Interviewer: What surface does the binder cover on this target, a head-tail adaptor protein from Rickettsiales, or possibly one domain of it?

Designer: Mostly beta strands, where exposed hydrophobic side chains lie between acidic and basic ones. The binder lays its helices across them. All structures here are computed, and every binding change comes from how a model rates that variant's predicted interface, not from measurement.

Interviewer: Here is the target sequence: MIKNFSEMNQRVNLFTHDKIYDQYGGYIIDWKEYIKIWAKKELLEEDIKSKKSDIKKQALYKFTIRHVQNISLPLKLQCNLDNYFVNQIKQDKQNKKYMVLFGKLYGE

And the starting binder, our first parent: NEEEEYEARLRRALRILERRLRKSRNPRLRRAYREAIRFARRALRRGFTEEYREFAKFYGGFFYSRSQ

Structure prediction before any mutation:
Amino acid sequence: MIKNFSEMNQRVNLFTHDKIYDQYGGYIIDWKEYIKIWAKKELLEEDIKSKKSDIKKQALYKFTIRHVQNISLPLKLQCNLDNYFVNQIKQDKQNKKYMVLFGKLYGE
Amino acid sequence: NEEEEYEARLRRALRILERRLRKSRNPRLRRAYREAIRFARRALRRGFTEEYREFAKFYGGFFYSRSQ
Repeated sequence: MIKNFSEMNQRVNLFTHDKIYDQYGGYIIDWKEYIKIWAKKELLEEDIKSKKSDIKKQALYKFTIRHVQNISLPLKLQCNLDNYFVNQIKQDKQNKKYMVLFGKLYGE
Repeated sequence: NEEEEYEARLRRALRILERRLRKSRNPRLRRAYREAIRFARRALRRGFTEEYREFAKFYGGFFYSRSQ
């Protein structure tokens, strides 16, 4: 039985990183398309701004996908034309055939 | 303060990226420069210190070390 299949209703594009070196001896990340996959998208924390300290907190999203091999941080995830920097990957403890990506929205 | 320091670093990185984009003929480098420029511009527009740190994490190893 496909449990949670109806919850994976967001199409996401995962990009892996590749370092490319420029002529000045440095490098920059080139984001390479890797796989398009269904995901469950959950908002965990909304953008907030403290009135007292001017401290800002970016929105944090949780994406649950099936297990995908050969990925490591850093990752970029695109969903509905929005880009997310993924900074954490976790195994889903309840279903080990799934994995969880935590990402913050960047770019518009 | 720390926010002002990170903002200055990001503005310098943006100028470097824009210059390198203009000079590069390598399609992969050009795409990477454009992506980094978009991130830097959004971070500067939003003013979130956390976004300055995220830029440093993903794009800053070279740009911090090569401040020339």

Which direction does affinity move with L29K, R31Y and F63G in the binder?

Designer: Downward, in the prediction, so the parent stays. In its second helix, Leu29 rests against target Ile20 and Asp22, and Arg31 forms a salt bridge with target Asp30; Phe63 has no stable contact. The variant cannot be placed reliably. Losing a hydrophobic contact and a charge pair could explain that.

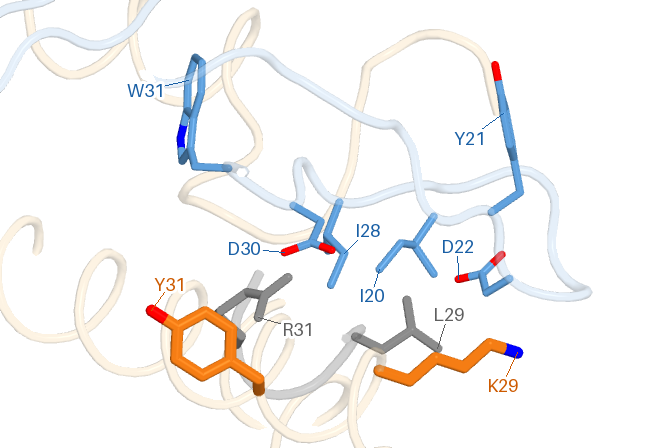
L29K and R31Y near target Ile20, Asp22 and Asp30, with old side chains gray, new ones orange and target residues blue. Each close-up shows one of several predicted models, with close polar atoms joined by dashes; the description keeps to bonds found in a majority of the models.

Interviewer: Does the design with F39Y, E51L and F58I outperform the parent?

Designer: Yes, it is predicted to, and becomes the parent. Tyr39, in the second helix, still lies against target Phe85 and Tyr106. In the third, Leu51 keeps the contact with target Gln58 without carrying a charge. Ile58 retains target Phe85 and trades Trp31 and Pro74 for Ile29. Aliphatic side chains may fit better here, but the three share the credit.

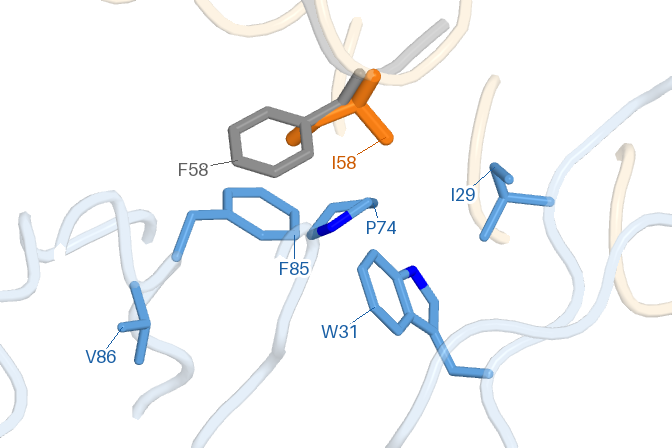
F58I among target Ile29, Trp31, Pro74 and Phe85.

Interviewer: I'm thinking about A32L, Y39F and I58F. Worth it?

Designer: Probably not; binding is predicted to fall sharply, with no dependable pose. Two substitutions merely restore starting residues, so suspicion falls on A32L. Binder Ala32 sits against target Ile28 and Asp30, where leucine may not have room.

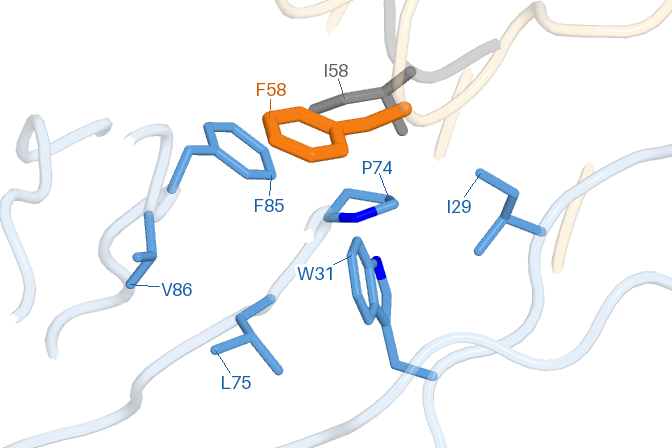
I58F beside target Ile29, Trp31, Pro74 and Phe85.

Interviewer: Does A43I sacrifice binding strength?

Designer: No, predicted strength improves, and it is carried forward. Ala43, in the binder's second helix, has no lasting contact, whereas isoleucine reaches target Phe85. This substitution comes alone, so the gain is its own, plausibly from covering more of that ring. Nearby, binder Arg42 gains a hydrogen bond to the backbone of target Glu108.

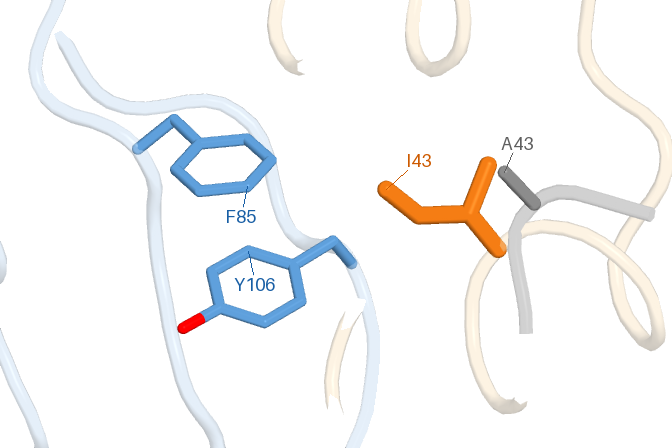
A43I next to target Phe85 and Tyr106.

Interviewer: Which way does affinity go with R46F, F62E and Q68M?

Designer: Steeply downward, as modelled, so the parent stands. Binder Arg46 lies against target Tyr106, but phenylalanine only grazes target Ile55. In the fourth helix, Phe62 covers target Ile28, while glutamate, a poor partner for hydrocarbon, just brushes Gly25. Position 68 stays out of the interface, and binder Ile43 loses target Phe85.

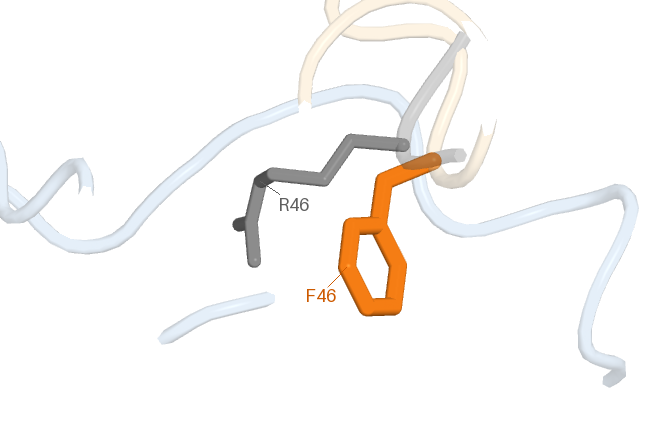
R46F, with the old binder laid onto the new pose and no target residue close enough to draw.

Interviewer: Does the design with R46N and E50D bind better than the parent?

Designer: Yes, by prediction, and it takes over. Asn46 gives up target Tyr106 and hardly meets Lys56. Asp50, in the third helix, keeps glutamate's salt bridge to target Lys104, and adds contact with Lys57 and a hydrogen bond to the backbone of Gln58. Binder Thr49 also bonds to the backbone of target Lys56. The shorter side chains may let this stretch settle against the target's strand.

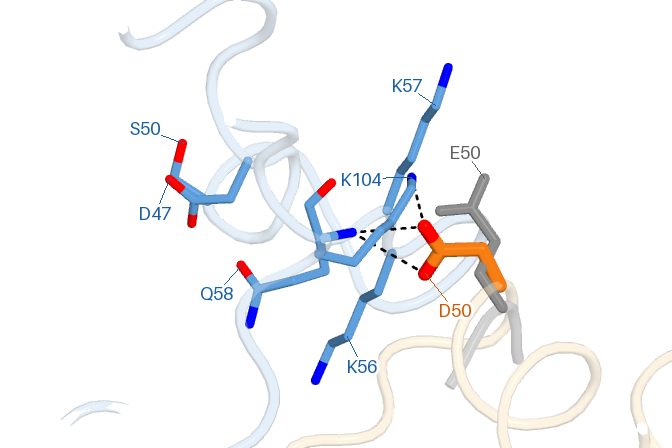
E50D near target Lys56, Lys57, Gln58 and Lys104.

Interviewer: Are E3K, Y39I and L51V worth making?

Designer: Probably, yes. A gain in binding is predicted, making this the parent. In the first helix, Glu3 has no regular partner, while lysine meets target Ser53, Asp54 and Ile55. Ile39 loses tyrosine's hydrogen bonds to target Lys76 and Tyr106 but lies against both Phe85 and Tyr106. Val51 keeps target Gln58 and Tyr106 and swaps Lys104 for Phe85. Compact, branched side chains seem to suit this aromatic pair. Binder Phe48 also gains a backbone hydrogen bond with target Lys56.

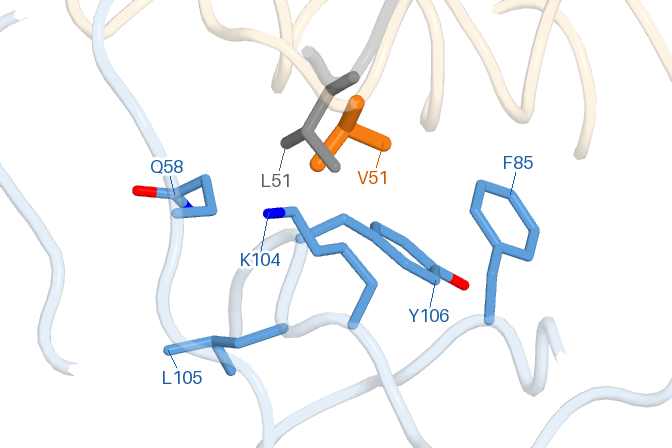
L51V among target Gln58, Phe85, Lys104 and Tyr106.

Interviewer: Do L17V, R28Q and F62M cost binding strength?

Designer: Yes, the predicted loss is large, and they are dropped. Binder Arg28, in the second helix, forms salt bridges with target Asp18 and Asp30. Neutral glutamine keeps Ile20 and hydrogen-bonds to Asp30, but cannot pair charges, which is my likeliest explanation. Val17 loses only a faint touch on target Ile28, and Met62 still covers that residue while adding Tyr27.

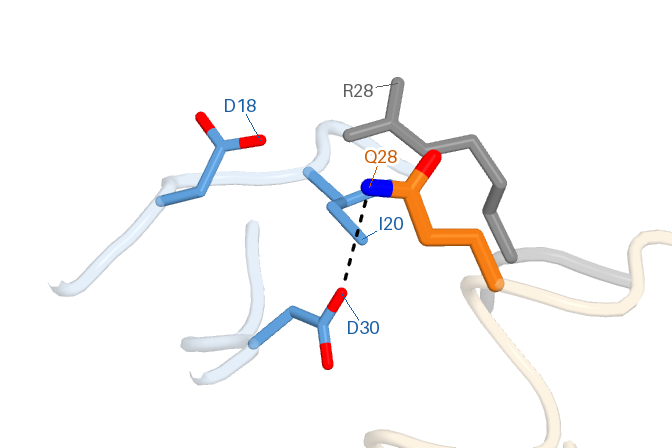
R28Q facing target Asp18, Ile20 and Asp30.

Interviewer: Where does affinity move with I39V, N46E and Y59H?

Designer: Nowhere; the predicted value stays about level, and the parent is kept. Val39 still meets target Phe85 and Tyr106. Glu46 exchanges a backbone hydrogen bond to target Lys56 for a bond to Gln58. His59, in a loop, loses tyrosine's bond to target Trp31 but keeps Ile28 and adds Ile29. The hydrophobic cover survives, which may be why little changes.

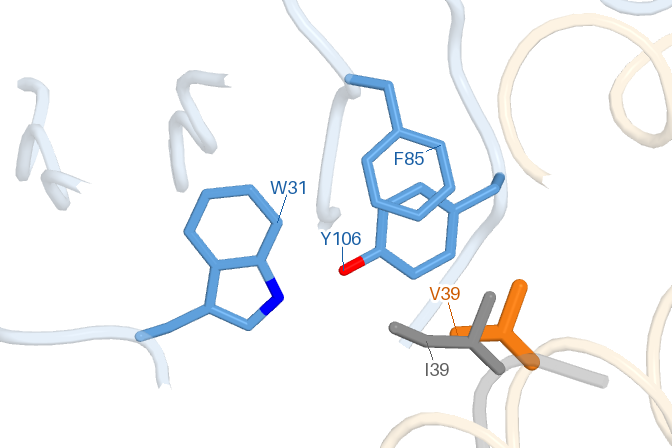
I39V beside target Trp31, Phe85 and Tyr106.

Interviewer: Does the design with D50E, E54L and Y59Q outperform the parent?

Designer: No, it is predicted to underperform badly. Glu50 keeps the salt bridge to target Lys104, but loses aspartate's hydrogen bonds to the backbone at Lys56 and Gln58. Further along that helix, Leu54 still touches target Phe85 but cannot make glutamate's hydrogen bond to Asn87. Gln59 leaves target Ile28 and Trp31 for Ile29. Any of these losses could contribute.

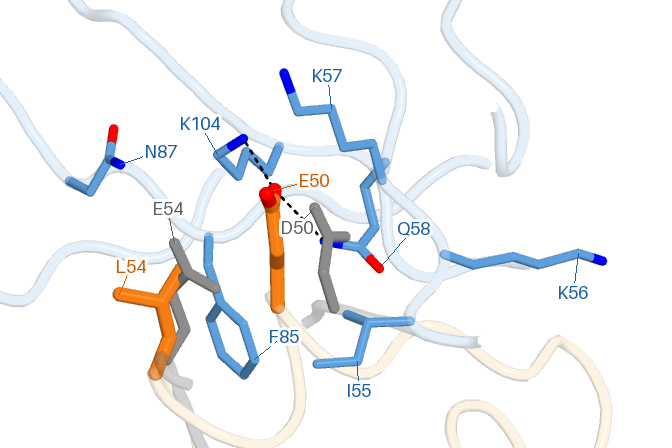
D50E and E54L near target Lys56, Gln58, Phe85, Asn87 and Lys104.

Interviewer: What about V51Q? Worth it?

Designer: Probably not; binding is expected to fall, so valine stays. Glutamine keeps target Tyr106 and bonds to the backbone of Leu105, but loses Gln58 and Phe85. With only one substitution involved, I infer that a new hydrogen bond doesn't repay the lost nonpolar packing here.

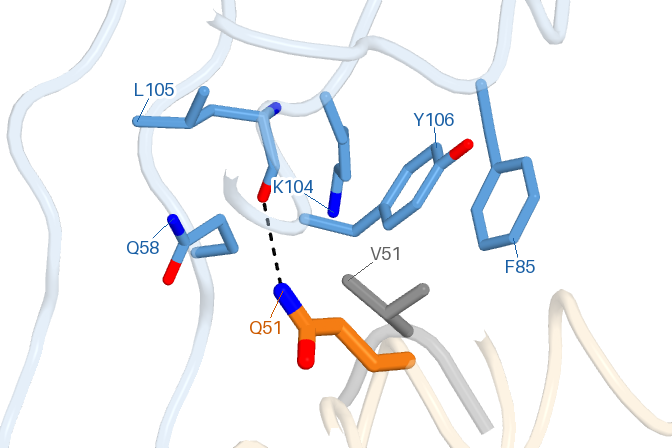
V51Q among target Gln58, Phe85, Leu105 and Tyr106.

Interviewer: Do G47W and V51D sacrifice strength?

Designer: Yes, a great deal in the model, and neither is kept. Binder Gly47, in a loop, skims target Lys56, and tryptophan finds no stable partner. Asp51 keeps target Tyr106 and hydrogen-bonds to Gln58 and the backbone of Gly107, but again a polar residue loses Phe85. Binder Asn46 and Phe48 also lose their backbone bonds to target Lys56, perhaps because the loop needs glycine's flexibility.

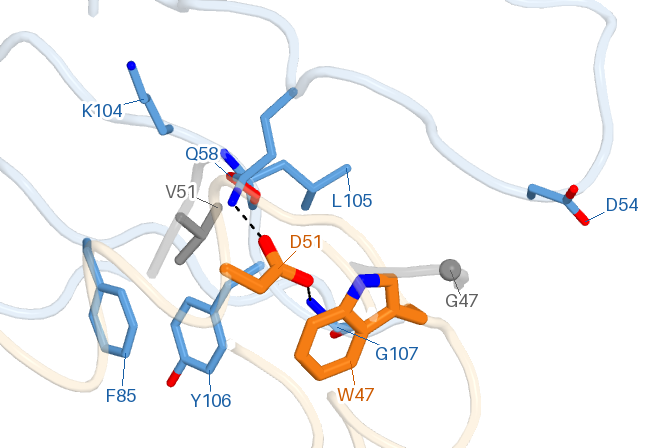
V51D and G47W with target Gln58, Phe85, Tyr106 and Gly107.

Interviewer: Which direction does K3L take affinity?

Designer: Neither; predicted affinity stays put, and so does the parent. Leucine keeps target Ile55 and lets go of Ser53 and Asp54, so lysine's charge appears dispensable. The backbone bonds from binder Asn46 and Phe48 to target Lys56 go too, with new bonds forming nearby, so those two aren't essential either.

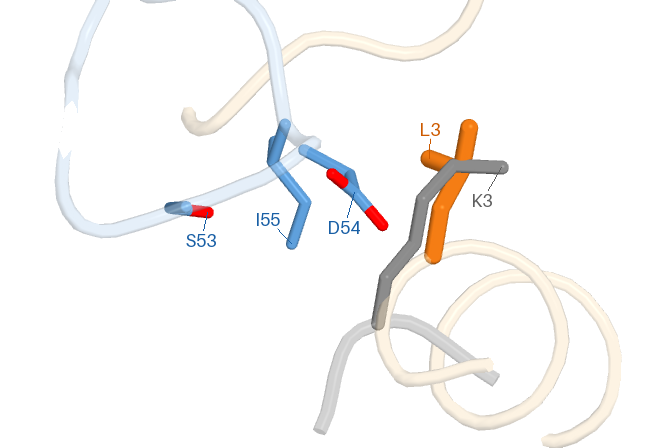
K3L beside target Ser53, Asp54 and Ile55.

Interviewer: Does the design with K3R, E35R and E54D beat the parent?

Designer: No, its computed binding is far weaker. The pose shifts, and binder Ile39 loses target Phe85. Arg3 touches only target Asp54. Binder Glu35, in the second helix, pairs with target Lys76; arginine reverses that charge and scarcely reaches target Asp30 and Trp31. Binder Asp54 forms a salt bridge with target Lys104 but loses Phe85 and Asn87. I suspect the charge reversal, though the shorter acid may matter too.

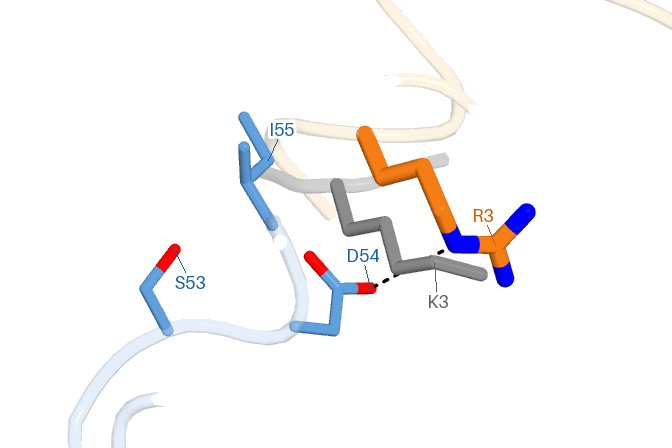
K3R near target Ser53, Asp54 and Ile55.

Interviewer: I'm considering R42Q with D50E and E54L. Worth it?

Designer: Probably not; a drop in binding is predicted, and the parent remains. Gln42 keeps target Gly107 and trades Glu108 for Tyr106. As before, Glu50 holds target Lys104 without the backbone bonds, and Leu54 lacks the bond to Asn87. Both designs carrying this pair do worse, which points to the pair without separating its members.

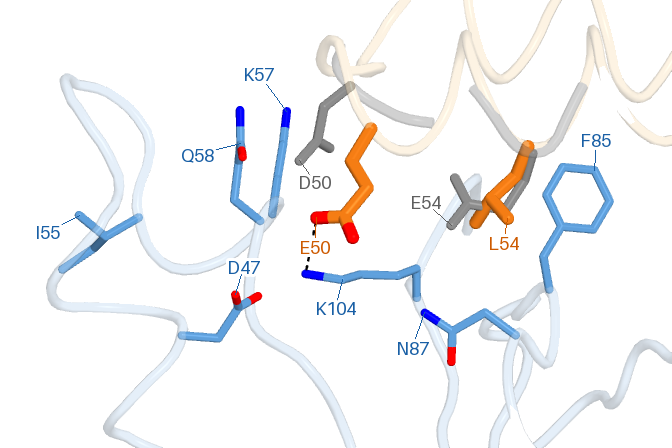
D50E and E54L with target Gln58, Phe85, Asn87 and Lys104.

Interviewer: Do R31I, N46E and G47Q give up binding strength?

Designer: Yes, predicted strength falls, so they are set aside. Glu46 keeps the backbone bond to target Lys56, and Gln47 touches that residue as lightly as glycine does. Binder Ile31 loses arginine's salt bridge to target Asp30. Since N46E is tolerated in an earlier design, I suspect that lost bridge or the replaced glycine.

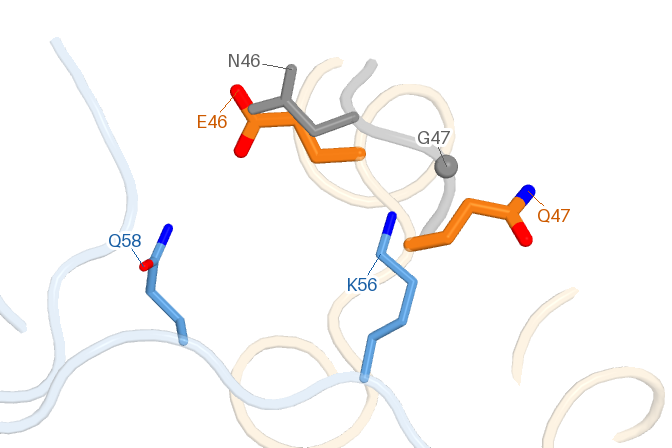
N46E and G47Q near target Lys56 and Gln58.

Interviewer: Which design comes out best overall?

Designer: The one produced by E3K, Y39I and L51V. Relative to the start, it carries E3K, F39I, A43I, R46N, E50D, E51V and F58I. It is predicted to bind far better, with a confidently modelled interface.

Its sequence is: NEKEEYEARLRRALRILERRLRKSRNPRLRRAYREAIRIARRILRNGFTDVYREFAKIYGGFFYSRSQ

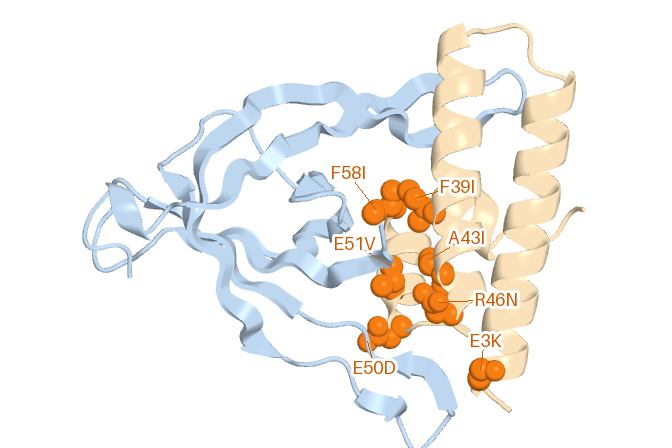
The whole final complex, with the target pale blue, the binder pale orange and side chains that differ from the start as orange spheres.

Interviewer: So what does this target want from a binder?

Designer: The predictions favor compact hydrophobic side chains around target Phe85 and Tyr106: isoleucine or valine at binder position 39, valine at 51 and isoleucine at 58. Isoleucine at 43 helps when introduced, although its contact doesn't persist in the final model. Target Ile28 is covered by binder Ala32, Tyr33, Tyr59 and Phe62, and target Ile20 by binder Leu29.

Around that, they favor matched charges: binder Arg28 and Arg31 against the target's Asp18 and Asp30 patch, binder Glu35 against target Lys76, and binder Asp50 against target Lys104 and the nearby backbone. Binder Glu54 reaches target Asn87, while position 3 accepts lysine or leucine.

The clearest thing to avoid is a polar residue at binder position 51. The predictions also argue against bulk at 32, replacing Gly47, charge at 29 or 62, and disturbing those charge pairs, though that evidence comes from substitutions made in combination.